The target is a cupin 2 conserved barrel domain protein from Dethiosulfovibrio. The site considered here consists mostly of loops, with a few strand and helix residues, and the binder is a nanobody (VHH).

Target sequence: MKDLFVDYSGVRPRLDNGDMVQKVLARGGKLMLAETAFPKKGAVLPDHSHDHEQVTYMVKGRLLFSVEGVRREIGPGDSVYIPANAVHGARVLEDGTVAVDAFTPQREDFLE

Starting nanobody: EVQLVESGGGLVQAGGSLRLSCVASGITIRGRILAWYRQPPGNERDWVATINFKNINYADSVKGRFTVSRDNAKNTLYLQMNSLEPEDTATYYCWDEAYWIWGQGTLVTVSS

Modelled complex:
């Protein structure tokens, strides 16, 4: 039985590659929440797409975010909807940028 | 250990064709989000195309000329490049989204 409540202090990264630290947070059924931290500005999230719908919420820092070629800087409190299969990417504009992504359905590839 | 190895690059005349391969090891490519990028000499790495489970998306500059496919039996991603132009000269990379891992690249030079 999955825990309904996720204690952040106990969450280990699923990916930590020097450019980003990604953690899977609460998830269940058709929903997944993941956090991505970017230690250094200048990191580039390459354009890509996936079948999952995504909403991105900015916790802190700043991204130059692109969805289907539309580019906009986003900062704390801003959010972005990424439709299924929409091409999206970002450039990190500040050290210590943190965003949270909600996916539906769950990113099963994050659970390997 | 996850690795991506590109091959098939070389010198080709304008108007010609090449097929690039990206052989994966340590992961099965079936259903994964994979992409091709290119880095022209002296420039930043540009997105070329992404393949996900259901769809393939292309940069506008290559639509109609480049085709991505995957061969699950050979664990290989392909980029078929037709009607090549000198501006297509670049080192071409494949990329895995979930692991954020790049291949080492294969050089394509298109001469007039």
């Amino acid at each position: 039985m999955k825990d309904l409540f996720v204690d952040y202090s106990g969450v280990r990264p699923r990916l930590d590659n020097g450019d980003m630290v990604q953690k899977v947070l609460a998830r269940g059924g058709k929903l997944m929440l993941a956090e991505t931290a970017f230690p250094k500005k200048g990191a580039v999230l390459p354009d890509h797409s996936h079948d999952h719908e995504q909403v991105t919420y900015m916790v802190k820092g700043r991204l130059l975010f692109s969805v289907e070629g539309v580019r906009r800087e986003i900062g704390p409190g801003d959010s972005v909807y990424i439709p299924a299969n929409a091409v999206h990417g970002a450039r990190v504009l500040e050290d210590g940028t943190v965003a949270v992504d909600a996916f539906t359905p769950q990113r099963e590839d994050f659970l390997e | 250990e996850v690795q991506l190895v590109e091959s098939g690059g070389g010198l080709v005349q304008a108007g010609g064709s090449l097929r690039l391969s990206c052989v994966a090891s340590g992961i099965t490519i079936r259903g994964r989000i994979l992409a091709w990028y290119r880095q022209p000499p002296g420039n930043e790495r540009d997105w070329v195309a992404t393949i996900n489970f259901k769809n393939i998306n292309y940069a506008d500059s290559v639509k109609g000329r480049f085709t991505v496919s995957r061969d699950n039996a050979k664990n290989t991603l392909y980029l078929q490049m037709n009607s090549l132009e000198p501006e297509d000269t670049a080192t071409y990379y494949c990329w895995d989204e979930a692991y954020w891992i790049w291949g080492q690249g294969t050089l394509v030079t298109v001469s007039s």

Residues are numbered sequentially along each chain, not by an antibody scheme. None of these nanobodies has been made or assayed, so every structure and effect on binding is a prediction. Each step compares one change with the working design, the best variant up to that point.

## Step 1: p.Trp100Val

The CDR3 change p.Trp100Val is expected to make little difference. It replaces a large aromatic ring with a small branched side chain, but neither version can be placed reliably on the target, so there are no contacts to compare. The starting nanobody remains the working design.

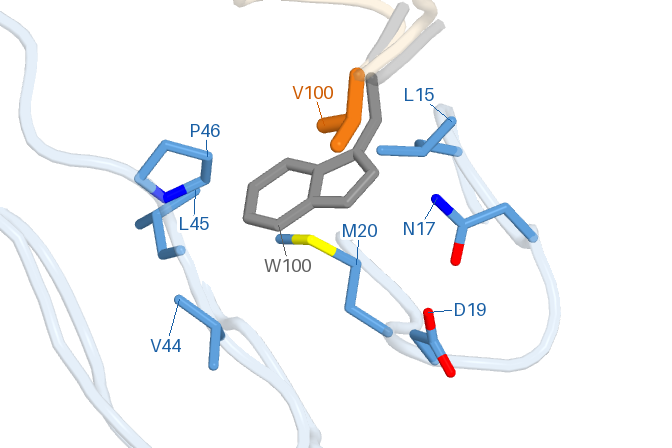
The p.Trp100Val change, with the old side chain in gray, the new one in orange and target residues, including Leu15, Met20, Leu45 and Pro46, in blue. These views use one predicted model apiece and draw its polar contacts as dashes; the text follows the consensus of the predictions, so the two can differ.

## Step 2: p.Thr50Ser

In CDR2, p.Thr50Ser is expected to help, and it enters the working design. The nanobody now takes a well-defined position, with its Ser50 just grazing target His48 and Ser49. Serine keeps threonine's hydroxyl and lacks its methyl group, so the benefit may come from reduced crowding beside this target loop.

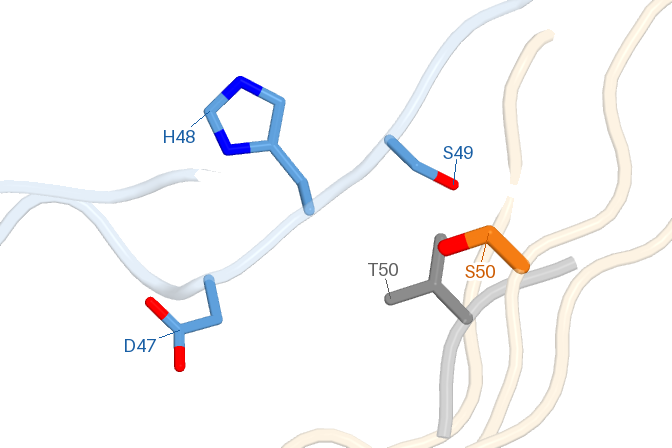
The p.Thr50Ser change with target Asp47, His48 and Ser49.

## Step 3: p.Asn52Leu

The CDR2 change p.Asn52Leu is expected to hurt badly and is dropped. Binder Asn52 rests against target His50 and Asp51 and hydrogen-bonds to target Asn85, whereas the leucine variant has no reliable placement. A bulky, nonpolar side chain probably fits poorly among these polar residues.

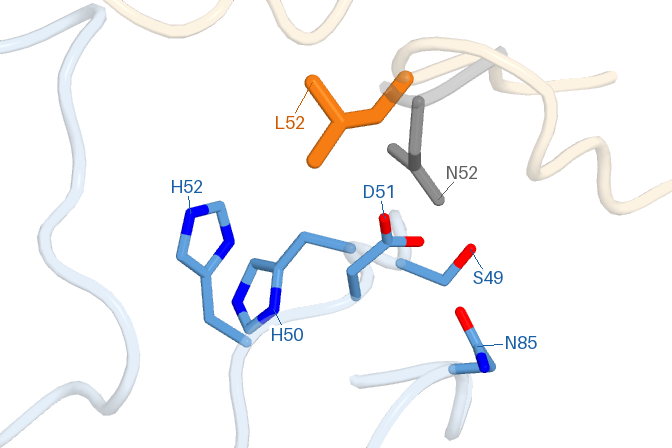
Target Ser49, His50, Asp51, His52 and Asn85 around p.Asn52Leu.

## Step 4: p.Trp100Gln

No real effect is expected from p.Trp100Gln, so tryptophan stays. Binder Trp100 covers a hydrophobic patch formed by target Leu15, Met20, Leu45 and Pro46, of which glutamine reaches only Leu15 and Met20. Binder Asn57 also loses its hydrogen bond to target Asn85, and binder Glu97 comes near the like-charged target Asp109. Partial coverage of the patch appears to be sufficient.

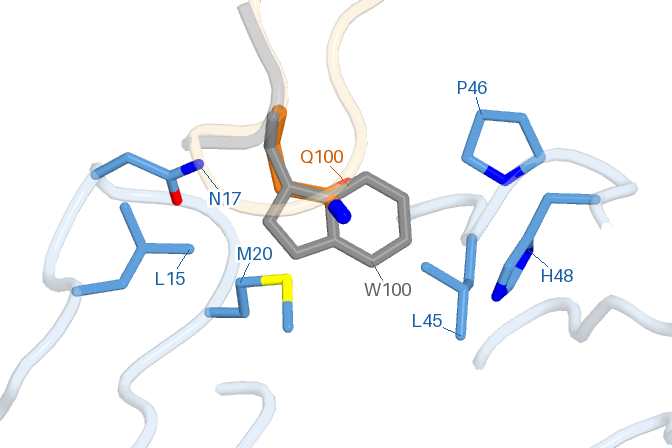
The p.Trp100Gln change with target residues including Leu15, Met20, Leu45 and Pro46.

## Step 5: p.Asn57Tyr

Further along CDR2, p.Asn57Tyr is expected to hurt and is not kept. Binder Asn57 hydrogen-bonds to target Ser49 and Asn85 and lies against the latter. With tyrosine, the arrangement of the complex becomes uncertain, perhaps because the rigid ring cannot fit where the small amide does.

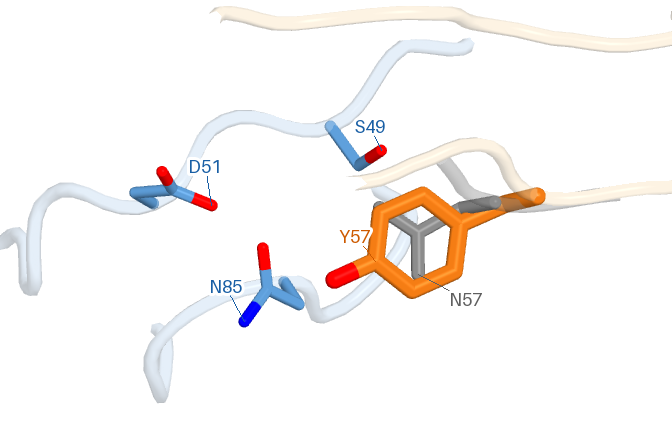
The p.Asn57Tyr change beside target Ser49, Asp51 and Asn85.

## Step 6: p.Trp100Ser

The change p.Trp100Ser is expected to hurt, leaving the working design as it is. Tryptophan contacts target Leu15, Met20, Leu45 and Pro46, while the serine variant cannot be positioned with confidence. Since glutamine is tolerated on the same background, serine's shortness is a likelier cause than its polarity.

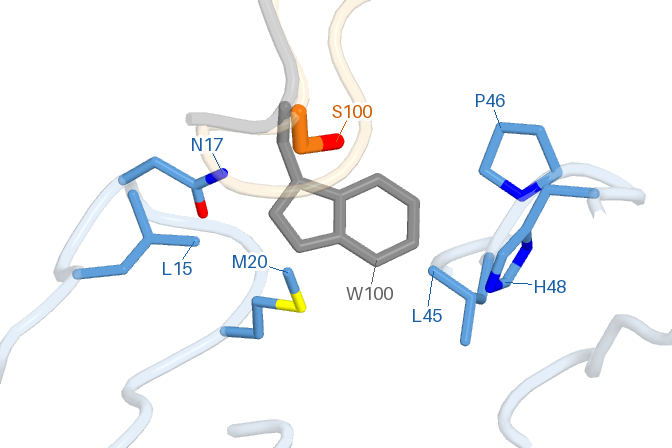
A view of p.Trp100Ser that includes target Leu15, Met20, Leu45 and Pro46.

## Step 7: p.Asn55His

In CDR2, p.Asn55His is expected to be roughly neutral and is not adopted. Like asparagine, histidine hydrogen-bonds to target Asp51 and sits against target Asn85, and it adds a hydrogen bond to the latter. However, binder Asn57 loses its own bond to that residue, and binder Glu97 approaches the negative charge of target Asp109. The gain and the costs may cancel.

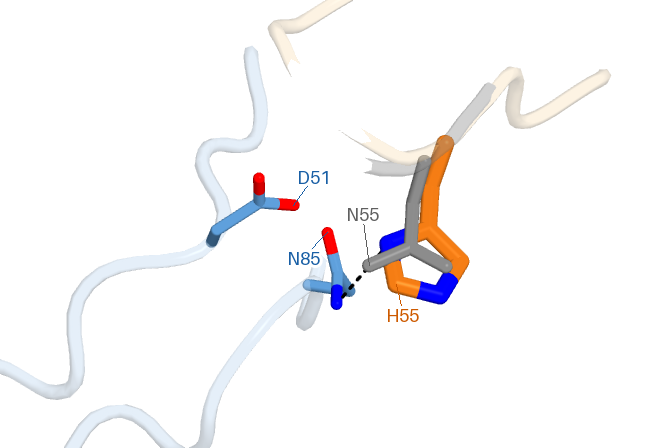
The p.Asn55His change with target Asp51 and Asn85.

## Step 8: p.Ala98Ser

Predicted binding stays about the same with the CDR3 change p.Ala98Ser, and alanine is retained. Either residue touches target Asp109 and hydrogen-bonds through its backbone to target Arg14, an interaction that needs no particular side chain. Serine also reaches target Phe110, without evident benefit.

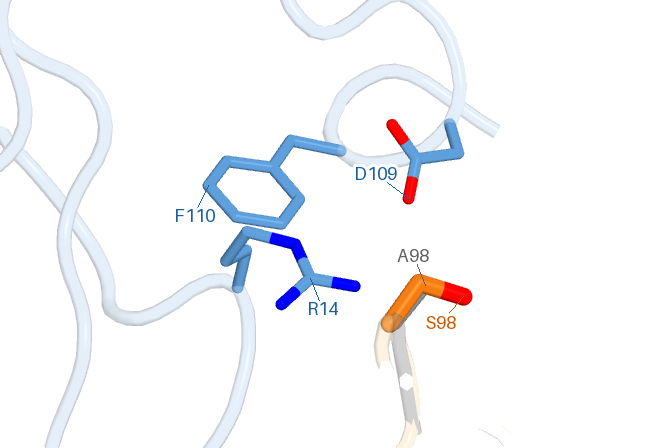
Target Arg14, Asp109 and Phe110 around p.Ala98Ser.

## Step 9: p.Asn52Gly

The change p.Asn52Gly is expected to help greatly, and it joins p.Thr50Ser in the working design. Glycine gives up asparagine's contact with target His50 and its hydrogen bond to target Asn85, and only brushes target Asp51. The gains appear at neighbouring positions: binder Ser50 settles against target Ser49 and hydrogen-bonds to its backbone, while binder Phe53 meets target Asp51. Removing the side chain, perhaps aided by glycine's backbone freedom, seems to let CDR2 sit closer to the target loop.

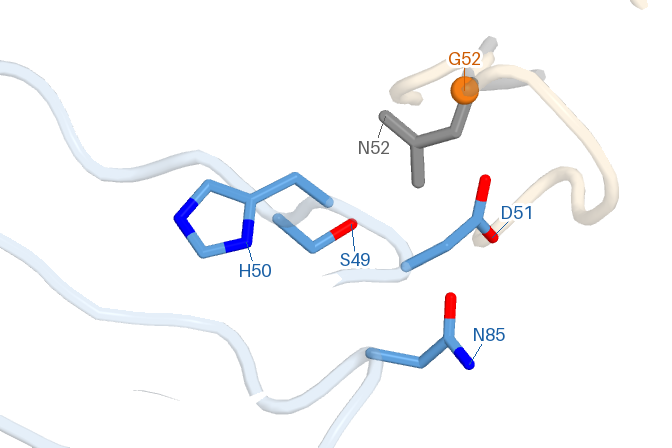
The p.Asn52Gly change with target Ser49, His50, Asp51 and Asn85.

## Step 10: p.Ser50Asn

The change p.Ser50Asn is expected to hurt, so serine remains. Asparagine preserves both the contact with target Ser49 and the hydrogen bond to its backbone. Elsewhere, binder Phe53 parts from target His52 and Pro105, and binder Glu97 nears the similarly charged target Asp109. The larger side chain may keep its own interactions at the price of shifting the rest of the interface.

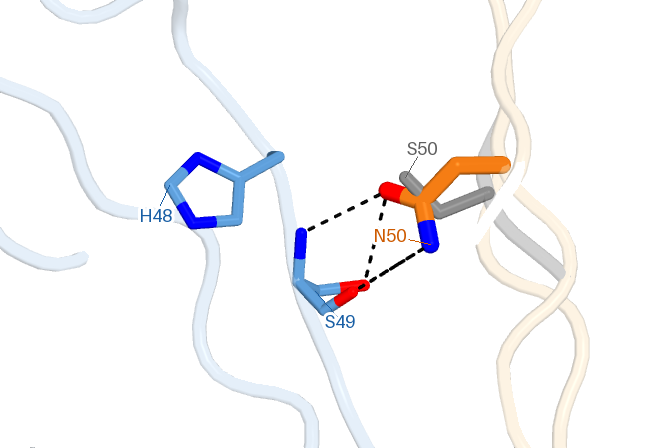
The p.Ser50Asn change beside target His48 and Ser49.

## Step 11: p.Asn55Thr

Introducing p.Asn55Thr is expected to hurt, and the change is set aside. Both residues lie against target Asn85 and hydrogen-bond to target Asp51 through backbone and side chain. The contacts do not explain the difference.

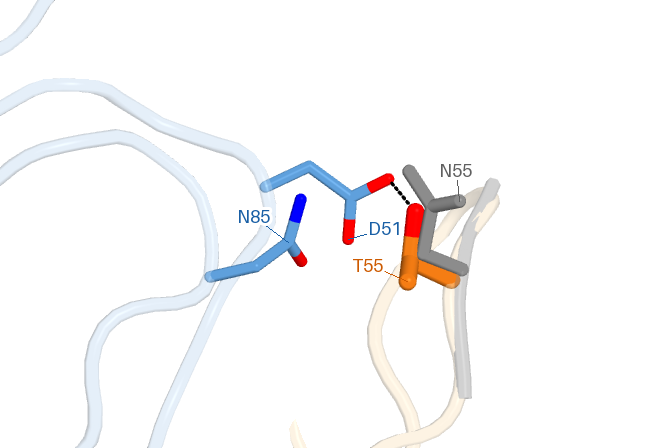
Target Asp51 and Asn85 alongside p.Asn55Thr.

## Step 12: p.Glu97Asp

In CDR3, p.Glu97Asp is expected to hurt and is not carried forward. Binder Glu97 forms a salt bridge with target Arg107 and both touches and hydrogen-bonds to target His48. Aspartate keeps the salt bridge but loses the histidine, probably because it is one methylene shorter. A new contact between binder Trp100 and target Leu15 does not appear to compensate.

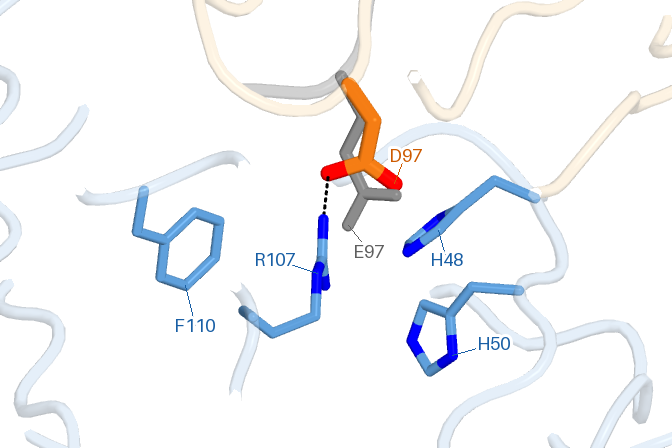
The p.Glu97Asp change with target His48, His50, Arg107 and Phe110.

## Step 13: p.Asn57Arg

The change p.Asn57Arg is expected to help and becomes part of the working design. Arginine stays in contact with target Ser49 and Asn85, but exchanges asparagine's hydrogen bonds to them for a bond to the Asn85 backbone and a salt bridge with target Glu68. Its long, flexible, positively charged side chain reaches an acidic partner, which may explain why it fares better than asparagine or tyrosine.

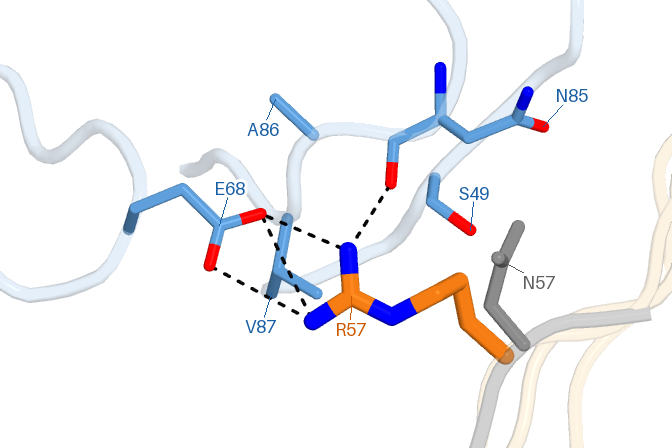
Target Ser49, Glu68, Asn85, Ala86 and Val87 around p.Asn57Arg.

## Step 14: p.Gly52Thr

The change p.Gly52Thr is expected to hurt severely, and glycine stays. Where glycine only skims target Asp51, threonine hydrogen-bonds to it and presses against both it and target His50. Binder Lys54 also gains contact with that aspartate. Yet the interactions that arrived with glycine disappear: binder Ser50 no longer touches or bonds to target Ser49, and binder Phe53 no longer rests against target Asp51. A side chain here seems to prop the loops apart even when it makes plausible contacts itself.

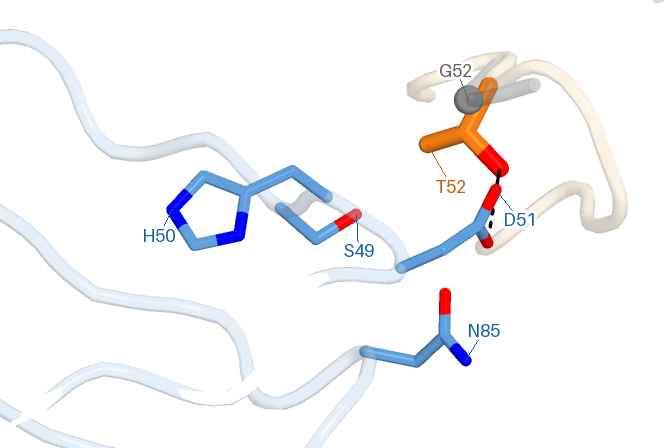
The p.Gly52Thr change with target Ser49, His50, Asp51 and Asn85.

## Step 15: p.Ser50Thr

Restoring the starting residue with p.Ser50Thr is expected to hurt greatly, so serine is kept. Threonine still hydrogen-bonds to target Ser49, but lacks serine's snug contact and its bond to that residue's backbone. Binder Arg57 also loses its packing against target Asn85, and binder Glu97 its hydrogen bond to target His48. As step 2 suggests, there is probably too little room for the extra methyl group.

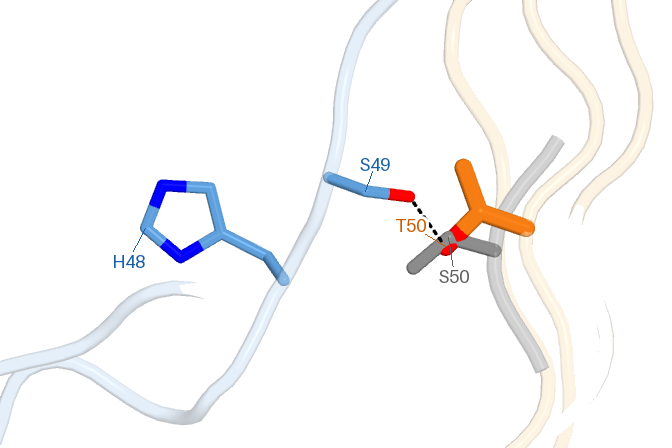
Target His48 and Ser49 beside p.Ser50Thr.

## Step 16: p.Glu97Gln

Little effect is expected from p.Glu97Gln, and glutamate is retained. Glutamine still lies against target His48, though without the hydrogen bond, and it replaces the salt bridge to target Arg107 with a hydrogen bond. Together with the aspartate result, this suggests that length matters more than charge at binder position 97.

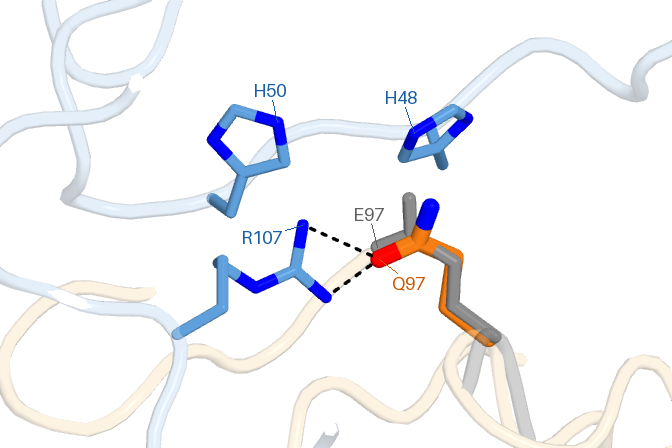
The p.Glu97Gln change with target His48, His50 and Arg107.

## Step 17: p.Trp100His

The change p.Trp100His is expected neither to help nor to hurt appreciably, and it is not adopted. In the working design tryptophan touches target Met20, Leu45 and Pro46, whereas histidine touches Leu15, Met20 and Leu45. Binder Glu97 also moves near the like charge of target Asp109. The smaller ring apparently still covers enough of the patch.

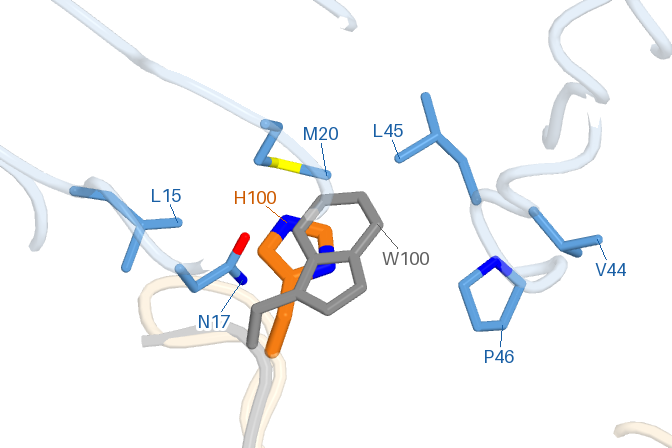
The p.Trp100His change with target residues including Leu15, Met20, Leu45 and Pro46.

## The final design and what the target favors

The best design overall carries p.Thr50Ser + p.Asn52Gly + p.Asn57Arg, all in CDR2. It is predicted to bind far better than the starting nanobody, and its interface is modelled with confidence.

Final nanobody: EVQLVESGGGLVQAGGSLRLSCVASGITIRGRILAWYRQPPGNERDWVASIGFKNIRYADSVKGRFTVSRDNAKNTLYLQMNSLEPEDTATYYCWDEAYWIWGQGTLVTVSS

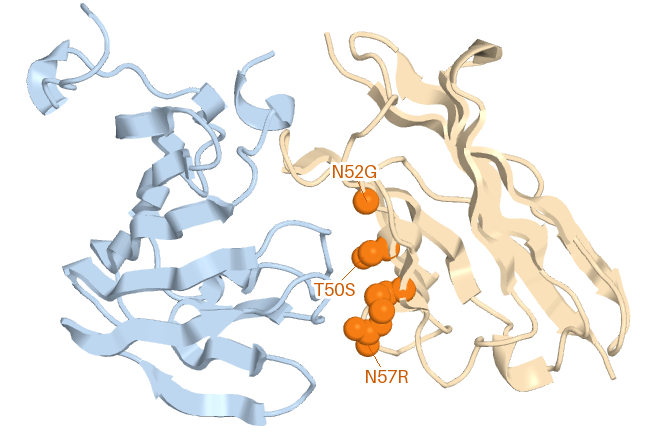
The whole final complex, with the target in pale blue, the binder in pale orange and the side chains that differ from the start as orange spheres.

Above all, the predictions favor a binder whose CDR2 lies close along the target loop from Ser49 to His52. Glycine at binder position 52 and serine at 50 appear to allow this fit, in which the serine bonds to the backbone of target Ser49 and the backbone of binder residues 53 to 55 bonds to target Asp51. Arginine is favored at binder position 57, within reach of target Glu68, and asparagine at 55, where histidine is comparable on the one background tried.

In CDR3, the predictions favor glutamate or glutamine at position 97, long enough to reach both target His48 and Arg107. Binder position 100 seems to need enough bulk to cover part of the patch around target Met20, which tryptophan, histidine and glutamine all supply, and position 98 accepts alanine or serine. Other binder residues complete the modelled interface, although no step tests them: Tyr37, Trp47, Trp95 and Trp102 line target Pro46 to His48, Ile33 meets target His50, and Arg32 pairs with target Glu112.

The predictions disfavor leucine, threonine or asparagine at binder position 52, threonine or asparagine at 50, threonine at 55, tyrosine at 57, aspartate at 97 and serine at 100. Against this target they favor leaving room for the loops to meet, even where a larger side chain could make more contacts of its own.